The target is a SnoaL-like domain-containing protein from leotiomyceta, possibly a single domain of it: MHFLTAAVLFAASLVAATPVDMGPYKAGAKVDPAFAKFVEEYYRVSEDKLSTTALTDLFSADGQLIAAGNPFRGAKGILGIRQALLPPNGNKAWWHLIESATFVGEDAKTQTVSAKIVVQTTFTPGNCSQAHGNAAFTVAKDAKGVPNWVPHTGGLLVYNLTVNTIQTPTNEPCTASKGRRSL

The starting design is a 65-residue minibinder: VNVFEIFEEESEEDLEELEEEAEEEAEESEDSEDSFEYNFYQMLKLYRWMRRNGLFRGGEAFAFI

The two are predicted to dock like this:
């Protein structure tokens, strides 16, 4: 047992979901360069249906997730709606395509950037469908007015998703094409 | 138990009555962002929106967050 070199441990247990596909991503004027990394991590966690604190640590303690005009507040509300829509023990999976980012605005305390996204939902066995929408991310600024786009530091005050269209059959693969796993 | 599976068993008329009751309970529980009554009410509203917009197929709710 302890004859195994300590450096060679459970490497197989480190296999995680692949990062979000950022291939089509196009950042508009004034979009903070850090936004791409933030949104990649946000959706990586969102796509991991077993995540709990990794999801809620993206948000501030009073943060909210708004879906189609319905706010879910705090860690319990945010995790609750994610688990209702993506059950950890279910046959459902989803993945996101991040098409673009648009600077929406800012004030002294906050900055907002909107991501244009496509969400593919897959059931195993079963159907797959596509939704198109915009996700507005509002983060806090520090005392120097710098927006906090660092994931898992509680910077996200509001995630606001608006669904524009639903498409079935989809024009994107049911599973992510760049090494993502269907759950 | 997934609350959306519970809602799926209900008629639109029963869901409308449930939403009215849930709204009243949520308003009386105004006190916190993690109120069970508040979050239940928001879940029910989202479910009804999804159902009205055809986000259910073969008894399955499509995800988008």
């Amino acid at each position: 047992m302890h004859f195994l070199t300590a450096a060679v441990l459970f490497a197989a247990s480190l296999v995680a979901a692949t990062p979000v596909d950022m291939g089509p991503y196009k950042a508009g004027a004034k979009v903070d360069p850090a936004f791409a990394k933030f949104v990649e991590e946000y959706y990586r966690v969102s796509e991991d249906k077993l995540s709990t604190t990794a999801l809620t640590d993206l948000f501030s303690a009073d943060g909210q997730l708004i879906a189609a005009g319905n706010p879910f507040r705090g860690a319990k509300g945010i995790l609750g709606i994610r688990q209702a829509l993506l059950p950890p023990n279910g046959n459902k999976a989803w993945w996101h395509l991040i098409e673009s980012a648009t600077f929406v605005g800012e004030d002294a305390k906050t900055q907002t950037v909107s991501a244009k996204i496509v969400v593919q939902t897959t059931f195993t066995p079963g159907n797959c469908s596509q939704a198109h929408g915009n996700a507005a991310f509002t983060v806090a600024k520090d005392a120097k007015g710098v927006p906090n786009w660092v994931p898992h530091t509680g910077g996200l005050l509001v995630y606001n998703l608006t669904v524009n269209t639903i498409q079935t059959p989809t024009n994107e693969p049911c599973t992510a094409s760049k090494g993502r796993r269907s759950l | 138990v997934n609350v959306f599976e519970i809602f799926e068993e209900e008629s639109e008329e029963d869901l409308e009555e449930l939403e009215e009751e849930a709204e009243e309970e949520a308003e009386e529980s105004e006190d916190s962002e993690d109120s069970f009554e508040y979050n239940f009410y928001q879940m029910l509203k989202l479910y009804r929106w999804m159902r009205r917009n055809g986000l259910f197929r073969g008894g399955e709710a499509f995800a988008f967050i």

The site has two adjoining parts. In one, target A67, A68, N70 and F72 lie beside a helical stretch carrying G80, I81, A84 and L85, forming a largely nonpolar surface for the binder's third helix. In the other, target strands present K92, W94, T121, F123, L161 and V163 to the binder's C-terminal tail. All structures and binding effects here come from evaluating computer models of the interface, and none is measured.

The first variant, M43->R, is predicted to weaken binding. Methionine in the binder's third helix lies against target F72, G80 and I81. Arginine keeps the first two contacts but loses I81, and its charge probably suits this nonpolar patch poorly. The starting design remains the current lead.

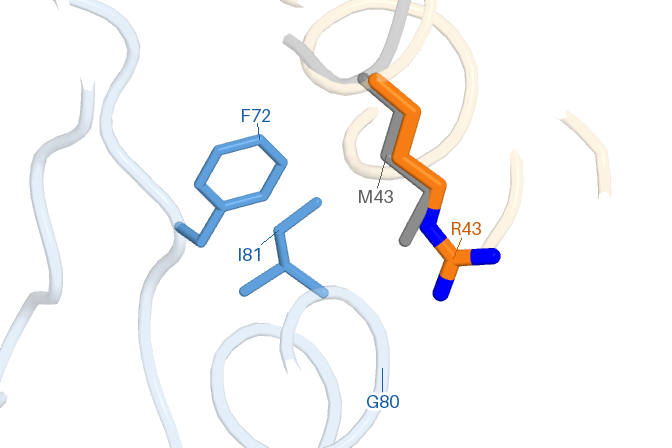
M43->R near target F72, G80 and I81, with the old side chain in gray, the new one in orange and target residues in blue. In every panel, a dashed line is a polar contact in that particular model; the text goes by what most predictions agree on, which may be fewer bonds.

E33->K/D34->F/I65->V ranks about level with the current lead and is not kept. Binder K33 brings a like charge near target R73, while binder F34 settles against target D62, R73 and G74. The terminal valine gives up isoleucine's backbone hydrogen bonds and nonpolar packing. Gains and losses may cancel, but their shares cannot be separated.

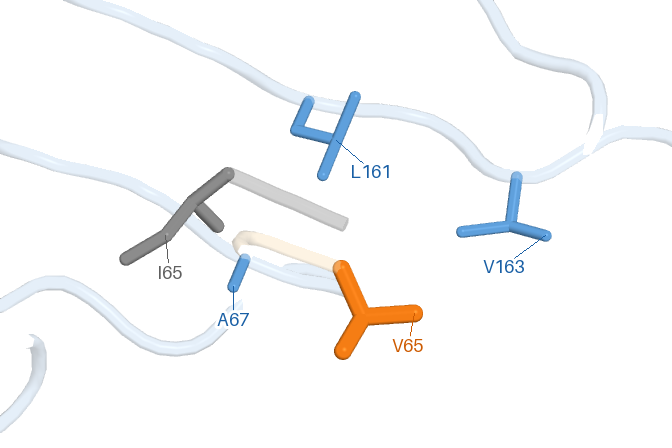
I65->V near target A67, L161 and V163, with the old binder overlaid on the new pose.

With L46->E, the design is predicted to bind far more weakly. Leucine in the third helix fits among target A67, N70, F72 and I81, whereas glutamate only grazes A68 and N70, and the binder shifts position. The likely cause is the cost of burying a carboxylate, stripped of water, against nonpolar groups.

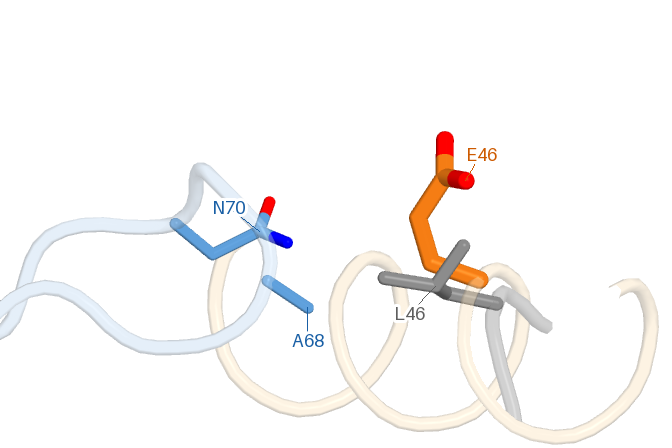
L46->E near target A68 and N70, with the old binder superimposed on the new pose.

F62->H leaves predicted binding essentially unchanged and is set aside. In the binder's tail, phenylalanine touches target T121, F123 and S129. Histidine instead hydrogen-bonds to S129 and reaches I166, apparently an even trade.

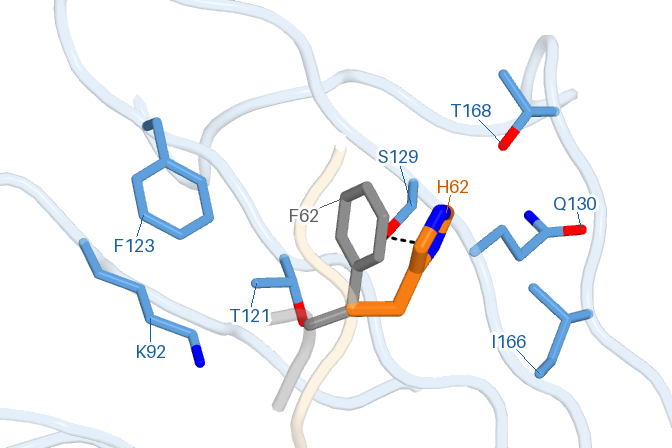
F62->H among target residues including T121, F123, S129 and I166.

A63->N/F64->W/I65->E also ranks much the same as the current lead, which stays. All three tail positions lose steady contact with the target, and the pose moves. The contacts do not explain why this costs so little, though the original tail may contribute less than its many contacts suggest.

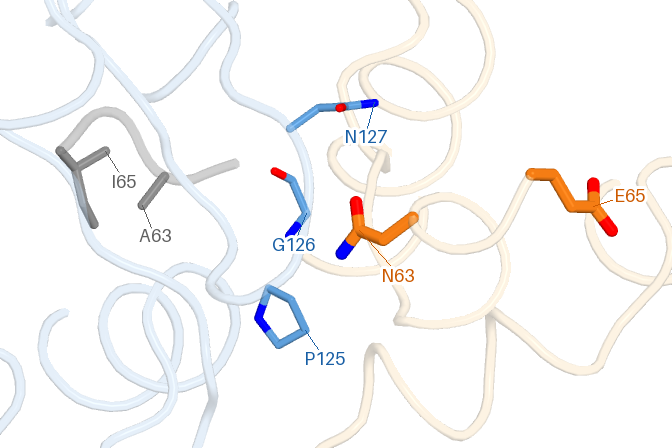
I65->E and A63->N near target P125, G126 and N127, with the old binder overlaid on the new pose.

A63->F is predicted to strengthen binding and becomes the current lead. Alanine touches target L85 and W94. Phenylalanine keeps L85 and reaches V163, and its backbone hydrogen bond goes to target K92 in place of T121. Binder Y38 and N39 also gain hydrogen bonds to the target backbone at P71 and R73. The larger ring plausibly covers more nonpolar surface and helps seat the helix.

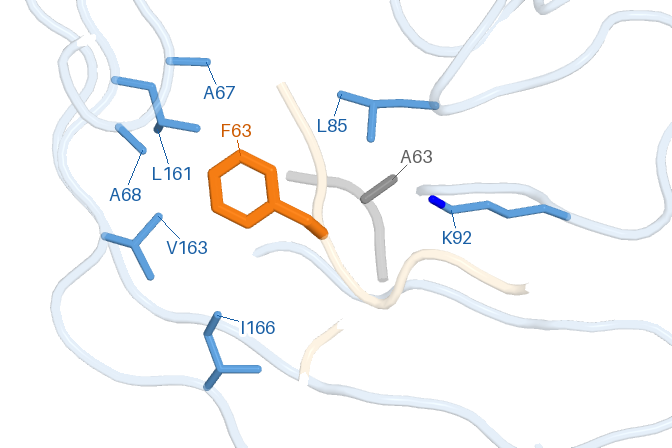
A63->F among target residues including L85, K92 and V163.

M50->R ranks far lower. Methionine in the third helix rests on target L85; arginine leaves it and merely brushes V163. The binder shifts, and new salt bridges to target K92 and R73 do not make up the loss. As at binder positions 43 and 46, a charge seems unwelcome on this helix face.

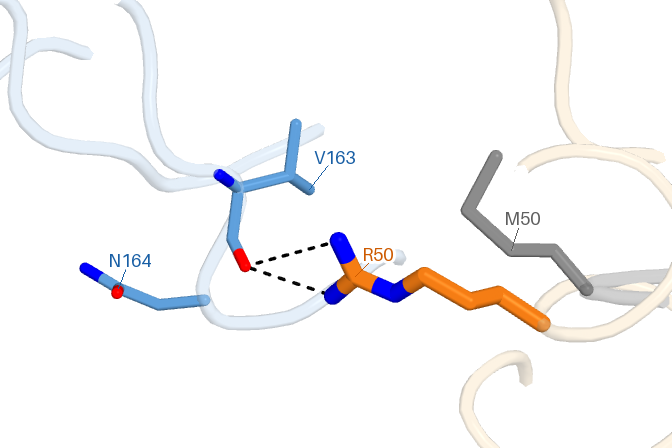
M50->R near target V163 and N164, with the old binder superimposed on the new pose.

For F64->L, the prediction is weaker binding. In the current lead, this tail phenylalanine spans target W94, V119, A131, L161 and V163. Leucine retains only the first three, so it may fill the space less well without offering a polar interaction in return.

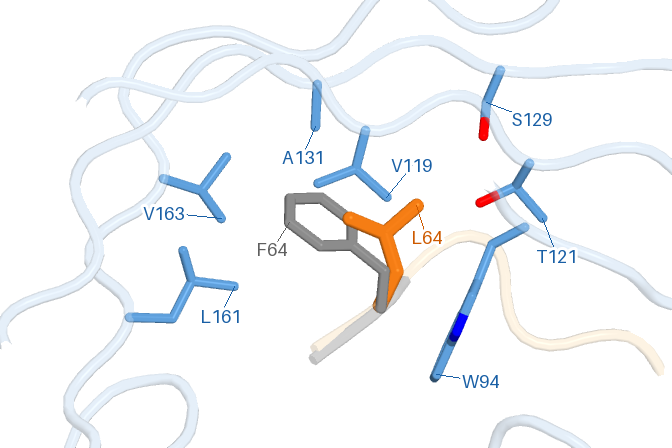
F64->L among target residues including W94, V119, A131, L161 and V163.

L46->F/N53->Q/F64->S ranks higher, and all three substitutions pass into the current lead. Binder F46 keeps leucine's contacts with target A67, F72 and I81 and adds A68, N70 and L85. Binder S64 surrenders most of the ring's packing but stays against target W94 and hydrogen-bonds to T121. Binder position 53 has no steady contact before or after. Fuller packing at 46 and the new hydrogen bond are both plausible contributors, but neither is tested alone.

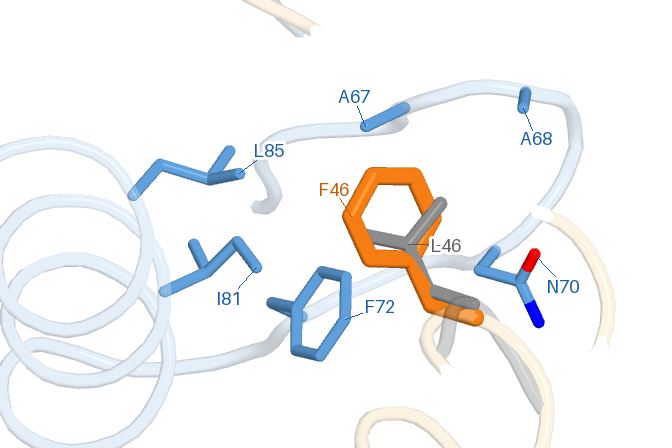
L46->F against target A67, A68, N70, F72, I81 and L85.

N2->A/E33->R/K45->F/F46->L is predicted to weaken binding sharply. The binder loses the hydrogen bond from N2 to the backbone of target A84 and the salt bridge from E33 to target R73. Binder L46 no longer reaches target A68, N70 or L85, and F45 stays as peripheral as the lysine it replaces. Several losses probably add up.

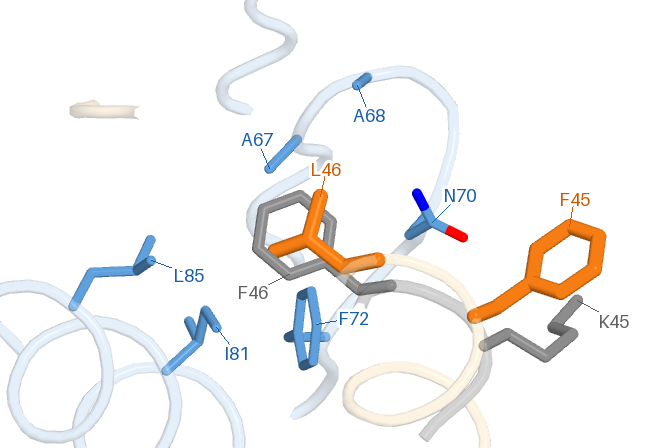
F46->L and K45->F near target A67, A68, N70, F72, I81 and L85.

Q42->N/L55->F/E60->R/F62->Y makes no appreciable difference to the ranking and is not carried forward. Binder N42, R60 and Y62 keep their main packing partners and add hydrogen bonds to target P71, P125 and T121, respectively. Binder F55 exchanges target I166 for V163. Extra hydrogen bonds need not help, perhaps because they replace bonds to water.

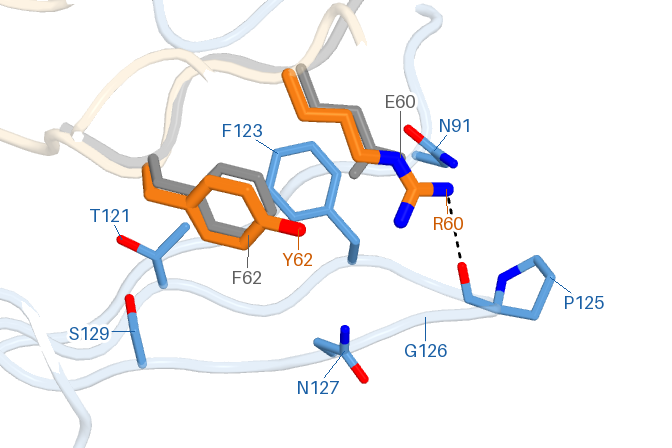
F62->Y and E60->R near target residues including T121, F123, P125 and S129.

The variant Q42->T/F46->L/F63->M is predicted to bind more weakly. Binder T42 adds a contact with target N70, but L46 holds only target F72 and I81. Binder M63 turns from target L161 and V163 toward A67 and A68. Removing two aromatic rings probably thins the packing, although the blame cannot be divided.

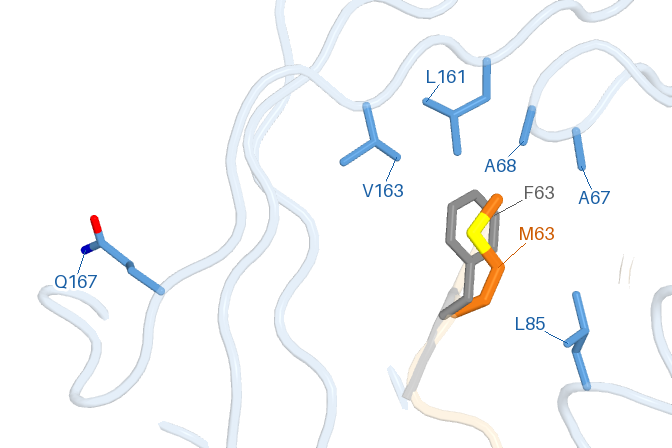
F63->M near target residues including A67, A68, L161 and V163.

N2->S/E10->M/A61->V/S64->F ranks far below the current lead. Binder F64 regains its broad nonpolar contacts and V61 adds target L85, while binder position 10 stays off the interface. However, the hydrogen bonds from binder N2 to target A84 and from binder S64 to target T121 disappear. These losses may matter, or the tail may be crowded; the contacts alone do not account for so large a drop.

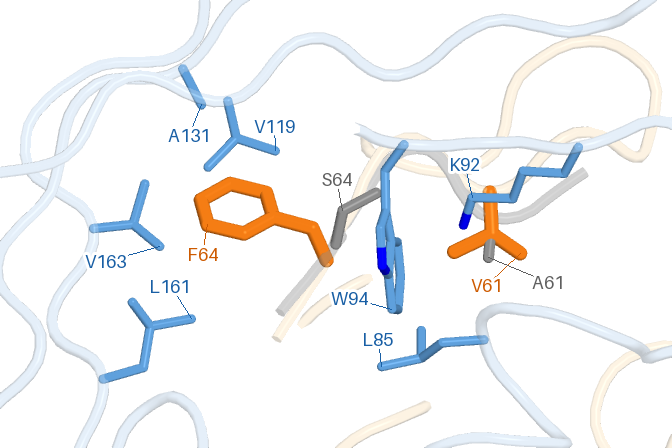
S64->F and A61->V among target residues including L85, K92, W94, L161 and V163.

A large predicted weakening follows D34->E/F46->Y/R57->Y/E60->Q. Binder Y46 touches the same residues as phenylalanine, so the cost could lie in burying its hydroxyl. Yet binder Y57 also loses arginine's contact with target P169, and binder N39 lets go of target R73 and G77. Binder positions 34 and 60 change little, and no single cause is established.

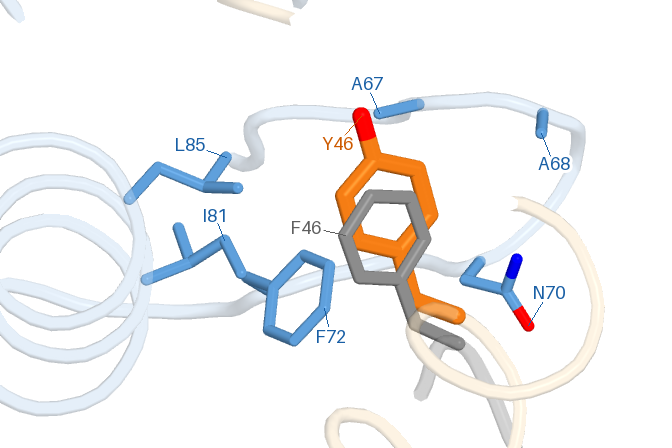
F46->Y against target A67, A68, N70, F72, I81 and L85.

E10->M/E33->P/E60->N/F62->W is predicted to bind more tightly and becomes the current lead. Where phenylalanine touches target F123 and P169, the broader tryptophan ring covers T121, F123, N127, C128 and S129. Binder N60 stays on target F123, M10 makes no steady contact, and P33 forfeits the salt bridge to target R73. Tryptophan is the likeliest source of the gain, though it is not isolated.

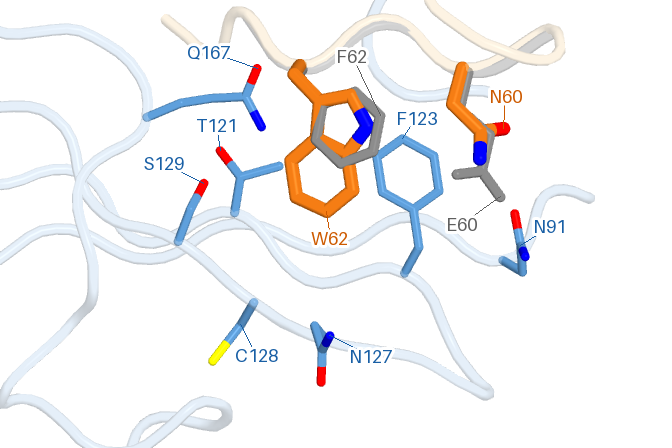
F62->W and E60->N near target residues including T121, F123, N127, C128 and S129.

F4->I/D34->Q/W62->I/F63->N ranks much lower. Binder I4 loses target L85, I62 reaches only target I166, and N63 gives up target L161, V163 and the backbone bond to K92. Binder Q34 gains hydrogen bonds to target A61 and D62, but these apparently cannot offset the removal of three aromatic side chains.

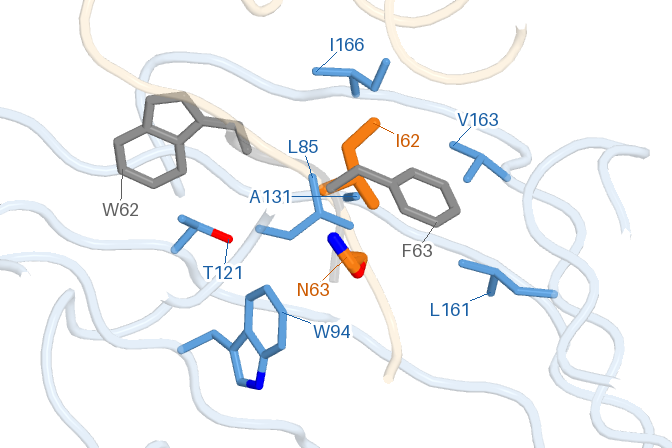
W62->I and F63->N near target residues including L85, W94 and I166, with the old binder overlaid on the new pose.

The best design overall carries E10->M/E33->P/L46->F/N53->Q/E60->N/F62->W/A63->F/F64->S. It ranks far above the start, and its interface is predicted with confidence: VNVFEIFEEMSEEDLEELEEEAEEEAEESEDSPDSFEYNFYQMLKFYRWMRRQGLFRGGNAWFSI

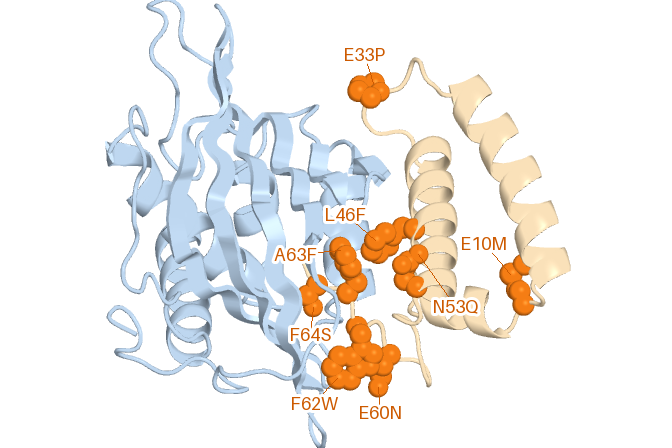
The final complex, with the target in pale blue, the binder in pale orange and side chains that differ from the start as orange spheres.

For this target, the predictions favor a nonpolar helix face, with binder M43, F46 and M50 covering target F72, I81 and L85. In the tail they favor phenylalanine at binder position 63, near target L161 and V163, and, less certainly, tryptophan at 62 against target F123. Binder position 64 depends on context: leucine ranks below phenylalanine, yet a serine bonded to target T121 belongs to the best design. That design also keeps hydrogen bonds from binder N2, Y38 and N39 to the target backbone, and from the backbone of binder A61 and F63 to target K92.

The clearest thing to avoid is a charge at binder position 43, 46 or 50. Replacing F46, W62 or F63 of the binder with smaller side chains, or F46 with tyrosine, also accompanies weaker predicted binding, though only in combination with other substitutions.